The target was a bacterial transcriptional regulatory protein, possibly a single domain of it, and the binder was an antibody Fv. All structures and binding outcomes here were computed, and however plausible, none was measured.

Target sequence: MEPMNRKIAARCLAELGNLTRLDIYRLLVRAGPPGLSITDIQTRLDVPASTLAFHLRGLVTAGLVAQEKNGRTVICRARYDRMDGVIAFLREHCCEGFASDAPAAATRRAS

Starting design: VH: QITLKESGPTLVKPTQTLTLTCTVSGFLDPDAWDHWIRQPPGKALEWLGVIMPPDATDYNAAFMSRLTITKDNSKNQVVLTMNNMDPVDTATYYCARDSGFTHALAYWGQGTLVTVSS VL: DIQMTQSPSSLSASVGDRVTITCKASQDIGDFVAWYQQKPGKAPKLLIYDADDRATGVPDRFSGSGYGTDFTFTISSLQPEDIATYFCQQYDGLPFTFGQGTKLEIK

Co-folded model of the target and the binder:
Amino acid sequence: MEPMNRKIAARCLAELGNLTRLDIYRLLVRAGPPGLSITDIQTRLDVPASTLAFHLRGLVTAGLVAQEKNGRTVICRARYDRMDGVIAFLREHCCEGFASDAPAAATRRAS
Amino acid sequence: QITLKESGPTLVKPTQTLTLTCTVSGFLDPDAWDHWIRQPPGKALEWLGVIMPPDATDYNAAFMSRLTITKDNSKNQVVLTMNNMDPVDTATYYCARDSGFTHALAYWGQGTLVTVSS
Amino acid sequence: DIQMTQSPSSLSASVGDRVTITCKASQDIGDFVAWYQQKPGKAPKLLIYDADDRATGVPDRFSGSGYGTDFTFTISSLQPEDIATYFCQQYDGLPFTFGQGTKLEIK
Repeated sequence: MEPMNRKIAARCLAELGNLTRLDIYRLLVRAGPPGLSITDIQTRLDVPASTLAFHLRGLVTAGLVAQEKNGRTVICRARYDRMDGVIAFLREHCCEGFASDAPAAATRRAS
Repeated sequence: QITLKESGPTLVKPTQTLTLTCTVSGFLDPDAWDHWIRQPPGKALEWLGVIMPPDATDYNAAFMSRLTITKDNSKNQVVLTMNNMDPVDTATYYCARDSGFTHALAYWGQGTLVTVSS
Repeated sequence: DIQMTQSPSSLSASVGDRVTITCKASQDIGDFVAWYQQKPGKAPKLLIYDADDRATGVPDRFSGSGYGTDFTFTISSLQPEDIATYFCQQYDGLPFTFGQGTKLEIK
């Protein structure tokens, strides 16, 4: 998995900007570490298998969902570390301000 | 280097079944997704359907009652079958493959014109 | 199904001109838009994907922009070899849908 940067963050947000992919992701978050099989997701969301496969591929490619083969089934899990990375990226440099904007105002006030 | 090539009949009579074969050569990705698209003369492209590993399919609702897509991995062929052909189905038929990291259609066959007439 | 409404349907321009083509989606599709070039008798060629990313080997005079519902394709300086029909396509969901095309001619 590549380190977080603006391009990866943008891709993750774009994938979650679709209602079906958002529903899949939130369902997997709710399922937690055990995850859900593709059949479990399909049943709970009442979507065709092909629709689910299409949207899961986007989520997996973005690193938001991991898949693990367990015998003949595929288990899907939300990647919390990926989402935590996106949130951390968005909040990085919170409240620092812009140094170049402050000095002129401070000088004016001191005089 | 991926190459896609459509083959099959160029003339079909109304009510007959069309069978087109897309042969994929070069890098053979077993996880690739393959699509069929058609273009009636002078008209927009119409997506017909997709086949996804292992054998999952999805079809355009307008055609799904007449349409079957299958895959023969031993021959690297994707086959389109379309029943009950009509003159309005006259079009150039393309197979295409996505890029693997987007669903955009990065690779296209040259296309084959299928004419449906008596 | 997601409708893609493309304009104009045809366009005539001179070599060196800036050409702009637009597509409007019937719903928010993020940046899941591709643009294709199709020359007469040939298959479509992918130029732009993800709204603004240029496909490998595509000249930098071709560009795209947009997010949500409104998308723009631009040729910054038209060349004689750019005579073709151009299509947008959405891939936010199945079925894939295409704009009706813009036929570009040189004056």

Binder residues carry H: (heavy chain) or L: (light chain), and target residues have no prefix. Numbering is sequential along each chain.

The starting design sat across a largely helical surface. H:Trp33, H:His103, L:Leu94 and L:Phe96 gathered around Phe54, while H:Asp98 formed a salt bridge with Arg57, and H:Met52 and H:Asp58 met Ser50. L:Phe32 lay against Ala14, Glu15 and Arg21. Light-chain aspartates paired with basic residues: L:Asp53 with Lys7, L:Asp31 and L:Asp50 with Arg11, and L:Asp92 with Arg21.

## Design 1

L:p.Asp53Ser replaced the salt-bridge partner of Lys7, and L:p.Leu94Phe enlarged a CDR-L3 residue resting on Phe54. One would expect this variant to bind more weakly than the start, which was retained. It could not be placed reliably on the target, so a lost charge pair and crowding at Phe54 remained conjectures.

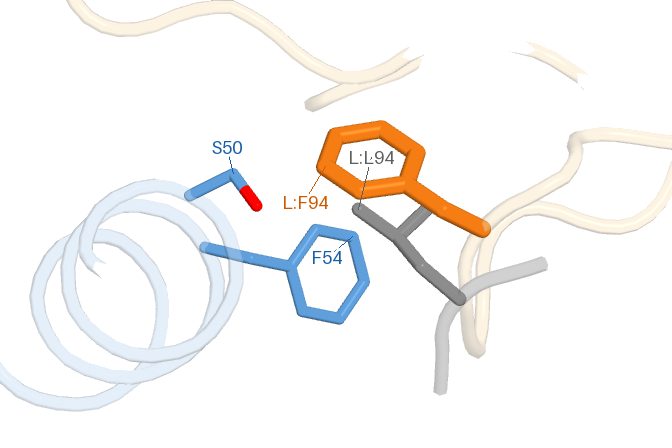
L:p.Leu94Phe beside Ser50 and Phe54, with the old side chain gray, the new one orange and target residues blue. In every panel, a dashed line is a polar contact in that particular model; the text counts only contacts that most of the models share.

## Design 2

H:p.Trp33Phe shrank the CDR-H1 ring that covered Ala53, Phe54 and Arg57. H:p.Gly100Tyr added a ring where CDR-H3 only grazed Arg57. Predicted affinity came out far ahead of the start, and both substitutions were carried forward.

H:Phe33 still held Phe54 and Arg57, and H:Tyr100 lay against Arg57 and Thr61. H:Met52 gained contact with Ala53 and Phe54, and the H:Asp31 backbone hydrogen-bonded to Arg57, although L:Asp31 lost its bridge to Arg11. The smaller ring may have let its neighbours settle closer while tyrosine covered more surface, but their shares were not separated.

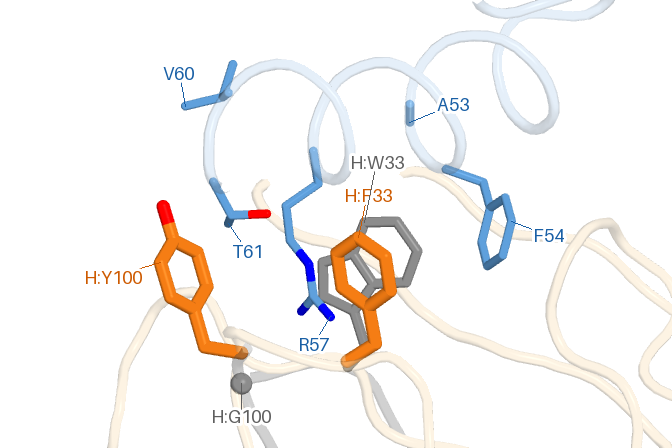
H:p.Trp33Phe and H:p.Gly100Tyr with Ala53, Phe54, Arg57, Val60 and Thr61.

## Design 3

H:p.Asp31Lys reversed the charge of a residue whose backbone bonded to Arg57, and L:p.Gly93Leu added bulk at the edge of Phe54 and His55. Given both, the model expected greatly diminished binding relative to design 2.

Neither new residue made more than glancing contact. H:His103 lost a hydrogen bond to Arg57, and L:Asp92 lost those to Asn18 and Arg21, despite gains elsewhere at Ala49, Ser50 and Lys7. Lysine may have been unwelcome near Arg57, or leucine may have displaced CDR-L3.

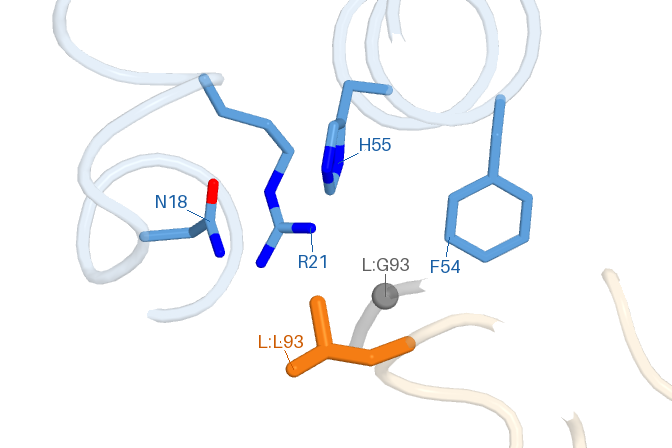
L:p.Gly93Leu with Asn18, Arg21, Phe54 and His55.

## Design 4

H:p.Asp31Trp changed the same backbone partner of Arg57, while H:p.Thr57Ser trimmed a CDR-H2 residue that scarcely reached Ser50. Under these substitutions, predicted affinity went down from that of design 2. The backbone bond and the faint Ser50 contact both persisted, so the contacts did not explain the decline.

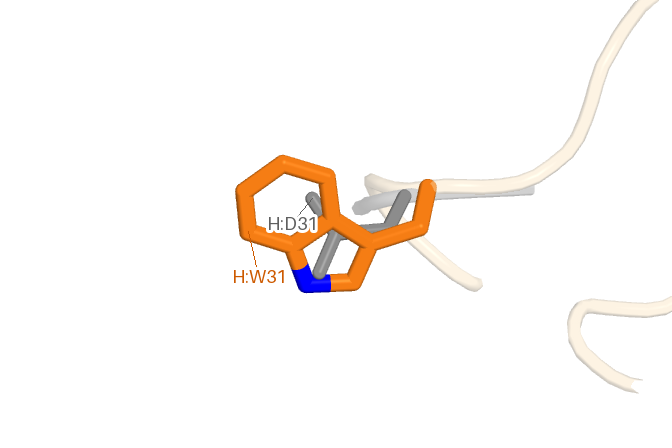
H:p.Asp31Trp, with no target residue near enough to be drawn.

## Design 5

L:p.Phe32Ile removed the CDR-L1 ring lying on Ala14, Glu15 and Arg21. L:p.Gly93Gln added a polar side chain where glycine skimmed Phe54 and His55. One would expect this variant to bind far more weakly than the best design so far.

The binder adopted a different pose, with L:Ile32 against Asn18 and L:Gln93 against Thr51. A branched side chain may have been a poor substitute for the flat ring, though glutamine could also have driven the shift.

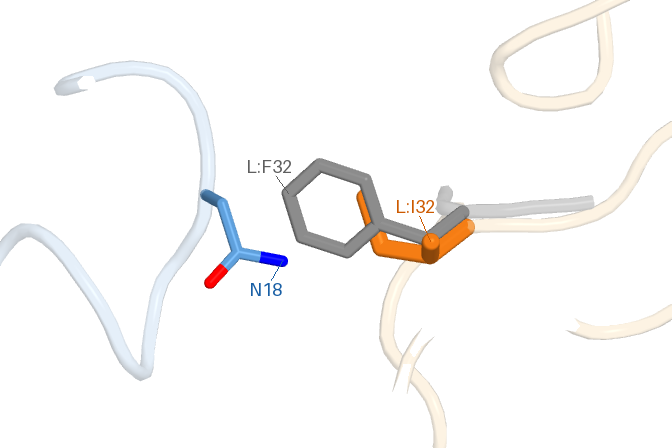
L:p.Phe32Ile near Asn18, with the earlier binder superimposed on the new pose.

## Design 6

H:p.Met52Tyr replaced a flexible side chain spanning Ser50, Ala53 and Phe54, and L:p.Phe96Leu removed an aromatic partner of Phe54. Set against design 2, computed affinity came out far behind. No dependable pose emerged. Changing two neighbours of Phe54 plausibly spoiled the fit around it, but there were no contacts to confirm this.

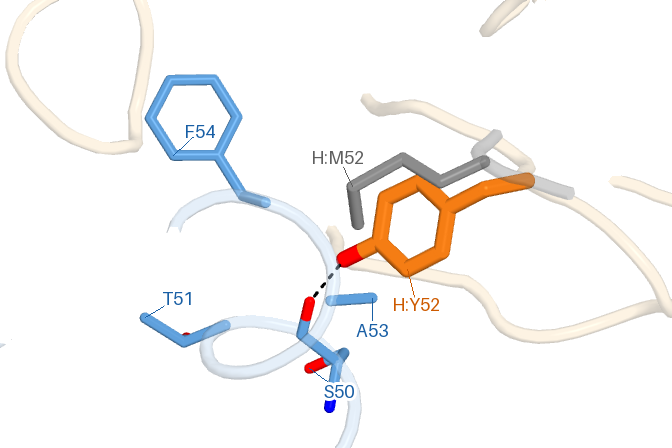
H:p.Met52Tyr with Ser50, Thr51, Ala53 and Phe54.

## Design 7

H:p.Tyr100Trp alone enlarged the ring resting on Arg57 and Thr61. Given this substitution, the model expected diminished binding compared with design 2.

Tryptophan only brushed Thr61 and no longer lay on Arg57, while L:Asp31 regained its bridge to Arg11. The fused ring probably fitted this stretch of helix poorly, adding bulk without useful contact.

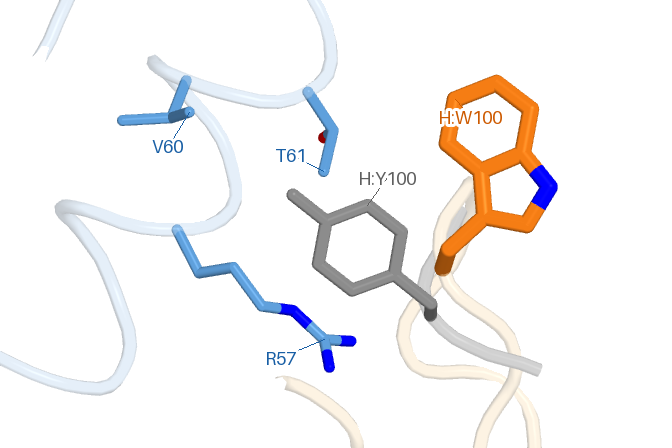
H:p.Tyr100Trp with Arg57, Val60 and Thr61.

## Design 8

H:p.Asp31Gly stripped the side chain from a backbone partner of Arg57, and H:p.Tyr100Gly removed the ring on Arg57 and Thr61. Under the pair, predicted affinity held roughly steady, and design 2 remained the best design so far.

H:Gly31 kept the backbone bond, H:Gly100 made only faint contact, and the bridge from L:Asp31 to Arg11 returned. Tyrosine thus seemed dispensable here. That hinted at a larger role for H:Phe33 in design 2, although H:Gly31 or the restored bridge could have masked a loss.

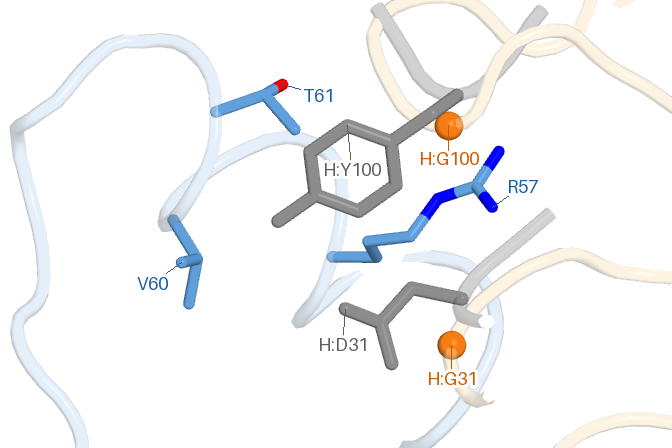
H:p.Tyr100Gly and H:p.Asp31Gly with Arg57, Val60 and Thr61.

## Design 9

H:p.Asp58Leu made a contact with Ser50 nonpolar, and L:p.Leu94Tyr put a ring where leucine met Phe54. One would expect much weaker binding than for design 2. The model found no trustworthy placement. As in design 1, this accompanied an aromatic replacement of L:Leu94, suggesting limited room, but each design had a second substitution.

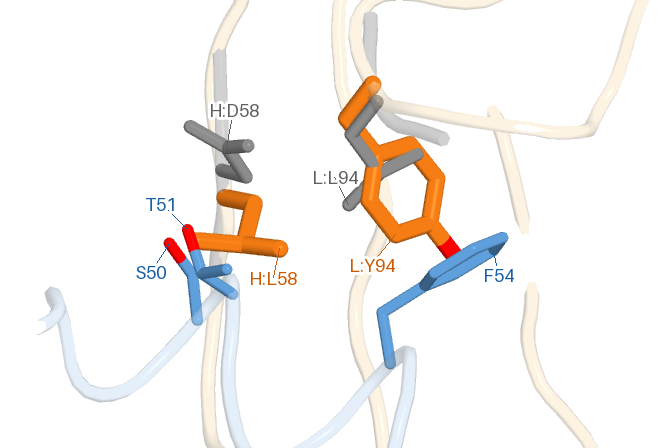
L:p.Leu94Tyr and H:p.Asp58Leu with Ser50, Thr51 and Phe54, the variant overlaid on the earlier design's pose.

## Design 10

H:p.Phe101Leu changed a CDR-H3 residue that hardly reached Thr61, and L:p.Gly93Asp placed an acid where glycine skimmed Phe54 and His55. Predicted affinity came out ahead of design 2, and both substitutions were kept.

L:Asp93 rested against His55 and hydrogen-bonded to it, whereas H:Leu101 remained marginal at Thr61. A short carboxylate suits a histidine partner, making that contact an attractive explanation, though a contribution from the leucine could not be excluded.

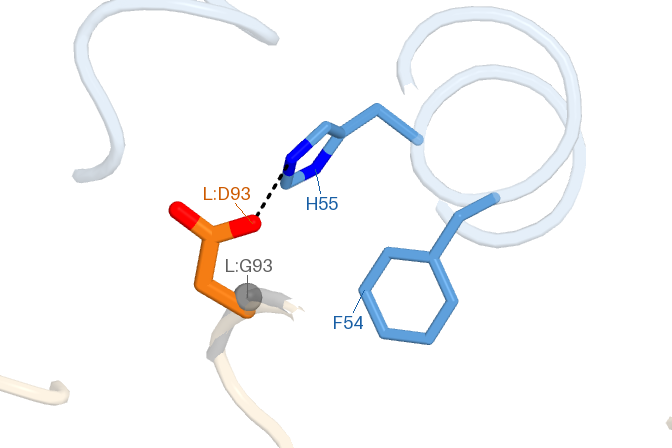
L:p.Gly93Asp with Phe54 and His55.

## Design 11

L:p.Asp31Leu replaced a CDR-L1 acid that by now only grazed Ala14. Given this single substitution, the model expected improved binding over design 10, and it was carried forward.

Leucine settled onto Ala10 and Ala14, and framework residue L:Tyr67 also reached Ala14, while L:Asp50 lost its bridge to Arg11. The alanines, one helical turn apart, offered a small nonpolar patch that probably suited leucine better than a carboxylate, which is costly to take out of water.

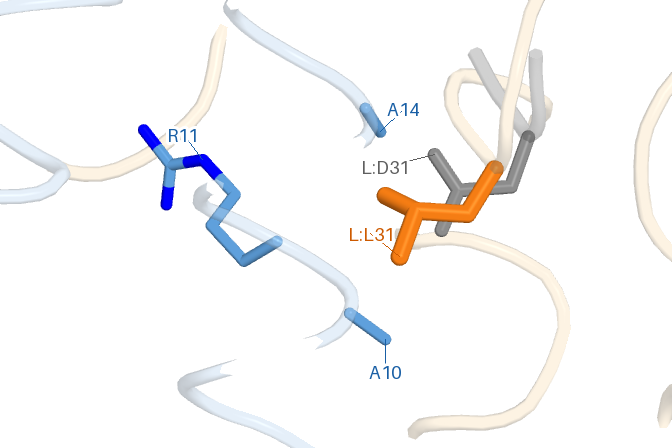
L:p.Asp31Leu with Ala10, Arg11 and Ala14.

## Design 12

L:p.Asp53Asn neutralised the CDR-L2 residue bridging to Lys7. Under this substitution, modelled affinity held about steady, and design 11 was retained. Asparagine hydrogen-bonded to Lys7, suggesting that a similarly shaped polar partner sufficed without the charge.

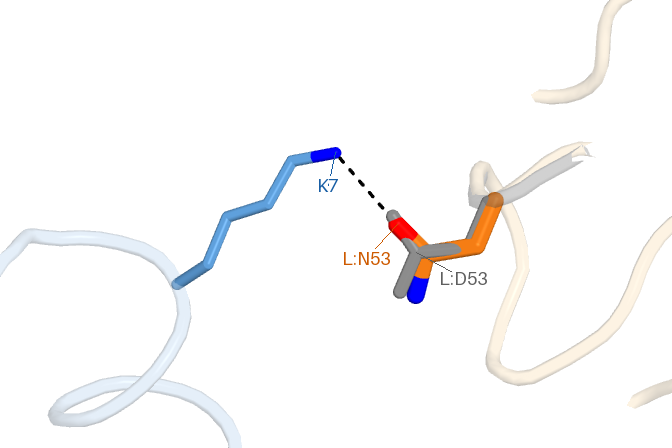
L:p.Asp53Asn beside Lys7.

## Design 13

L:p.Asp52Trp and L:p.Tyr91Trp enlarged residues that lightly touched Lys7 and Phe54, respectively. One would expect this variant to bind more weakly than design 11.

L:Trp52 merely brushed Ala10, as L:Trp91 did Arg11 and Phe54. Arg11 gained bonds to H:His103 and L:Asp50, but the H:Tyr100 and H:Thr102 backbones released Arg57, and H:His103 lost its bond to the Phe54 backbone. The extra bulk may have unsettled CDR-H3 while burying little surface itself.

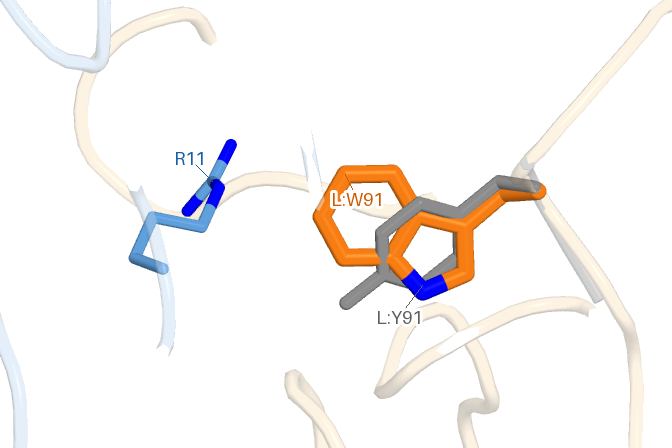
L:p.Tyr91Trp beside Arg11.

## Design 14

H:p.Tyr100Val replaced a residue that lay on Arg57 and Thr61 and bonded to Arg57 through its backbone. L:p.Leu94Trp enlarged a neighbour of Phe54. Predicted affinity came out behind the best design so far.

Valine still touched Arg57 but lost Thr61 and the backbone bond, and H:Thr102 also lost its bond to Arg57. Tryptophan kept Phe54 and hydrogen-bonded to the Ser50 backbone. A looser hold on Arg57 was a possible cause, though either substitution could have been responsible.

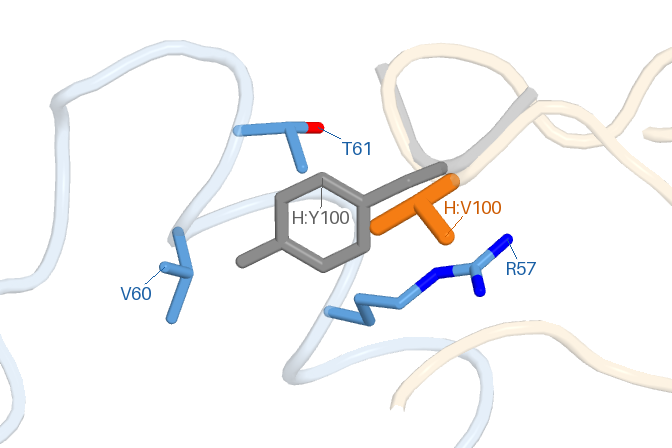
H:p.Tyr100Val with Arg57, Val60 and Thr61.

## Design 15

H:p.Phe33Tyr added a hydroxyl to the ring on Phe54 and Arg57. L:p.Phe32Asn put a small amide in place of the ring now covering Arg11, Ala14 and Glu15. Given both, the model expected sharply diminished binding relative to design 11.

H:Tyr33 kept its packing and bonded to the Ala53 backbone, while L:Asn32 bonded to Arg11 and Glu15. However, H:Met52 left Ala53 and L:Leu31 left Ala14. The new hydrogen bonds, which must compete with water, apparently did not repay the lost nonpolar contact.

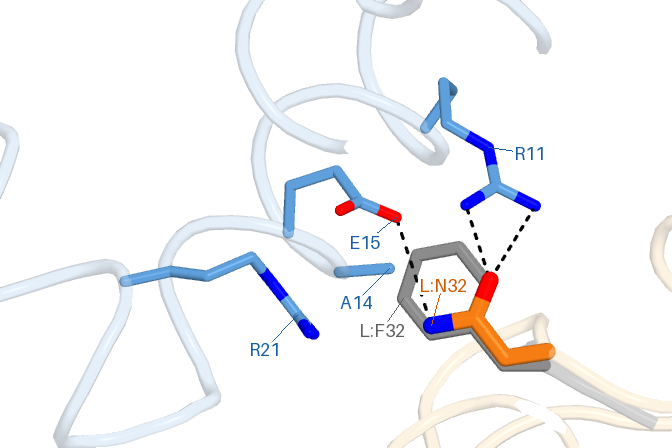
L:p.Phe32Asn with Arg11, Ala14, Glu15 and Arg21.

## Design 16

H:p.Phe33Glu exchanged the ring on Phe54 and Arg57 for an acid, and L:p.Phe32Lys exchanged the ring on Arg11, Ala14 and Glu15 for a base. Under these substitutions, predicted affinity fell far below that of design 11.

H:Glu33 formed a salt bridge with Arg57 but gave up Phe54. L:Lys32 bridged to Glu15 but sat near the positive Arg21. Lost aromatic packing and charge repulsion likely outweighed the new pairs.

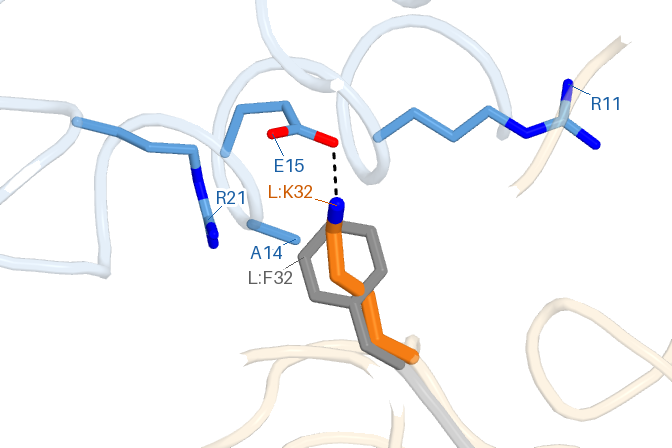
L:p.Phe32Lys with Arg11, Ala14, Glu15 and Arg21.

## Design 17

L:p.Asp92Ile replaced a residue that hydrogen-bonded to Asn18 and held Arg21 by both a salt bridge and a backbone bond. One would expect this variant to bind far more weakly than design 11.

Of those interactions, isoleucine retained only the backbone bond. L:Asp93 picked up Asn18 but stopped resting on His55, and contacts with Ala10 and Arg57 also shifted. The lone substitution suggested that this carboxylate anchored CDR-L3 in a way its neighbour could not replace.

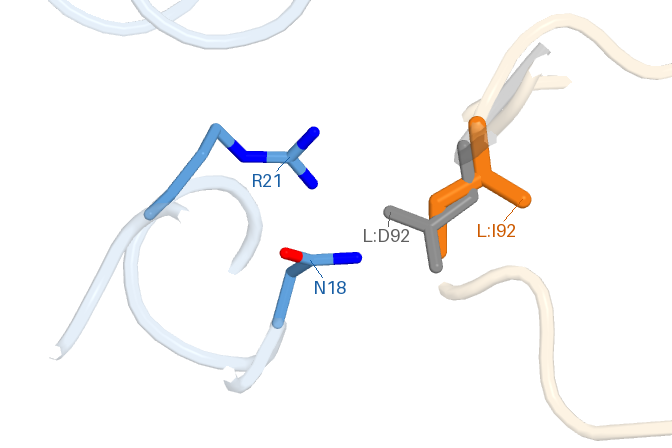
L:p.Asp92Ile with Asn18 and Arg21.

## What the predictions favored

Design 11 was the best overall, with a confidently modelled interface and predicted binding far better than the start. It carried H:p.Trp33Phe, H:p.Gly100Tyr, H:p.Phe101Leu, L:p.Asp31Leu and L:p.Gly93Asp.

Final design: VH: QITLKESGPTLVKPTQTLTLTCTVSGFLDPDAFDHWIRQPPGKALEWLGVIMPPDATDYNAAFMSRLTITKDNSKNQVVLTMNNMDPVDTATYYCARDSYLTHALAYWGQGTLVTVSS VL: DIQMTQSPSSLSASVGDRVTITCKASQDIGLFVAWYQQKPGKAPKLLIYDADDRATGVPDRFSGSGYGTDFTFTISSLQPEDIATYFCQQYDDLPFTFGQGTKLEIK

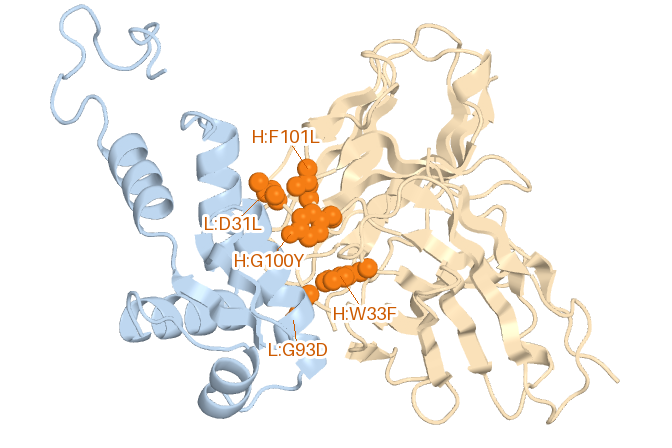
The whole final complex, with the target pale blue, the binder pale orange and side chains that differ from the start as orange spheres.

The predictions favored a nonpolar enclosure for Phe54, built from H:Phe33, H:Met52, L:Leu94 and L:Phe96 alongside H:His103. Nearby Arg57 was held by the H:Asp98 carboxylate and several backbone hydrogen bonds. H:Tyr100 added packing there and fared better than tryptophan, although glycine was tolerated in one pairing.

On the helix bearing Ala10 and Ala14, they favored hydrophobic cover from L:Leu31 and the L:Phe32 ring. Short acids suited the polar patch, with L:Asp92 at Asn18 and Arg21 and, less certainly, L:Asp93 at His55. Lys7 accepted either an acid or an amide.

The clearest thing to avoid was loss of the L:Asp92 carboxylate. Paired substitutions also argued, less directly, against aromatic replacements for L:Leu94, extra bulk at marginal contacts, and trading the packing of H:Phe33 and L:Phe32 for hydrogen bonds or salt bridges.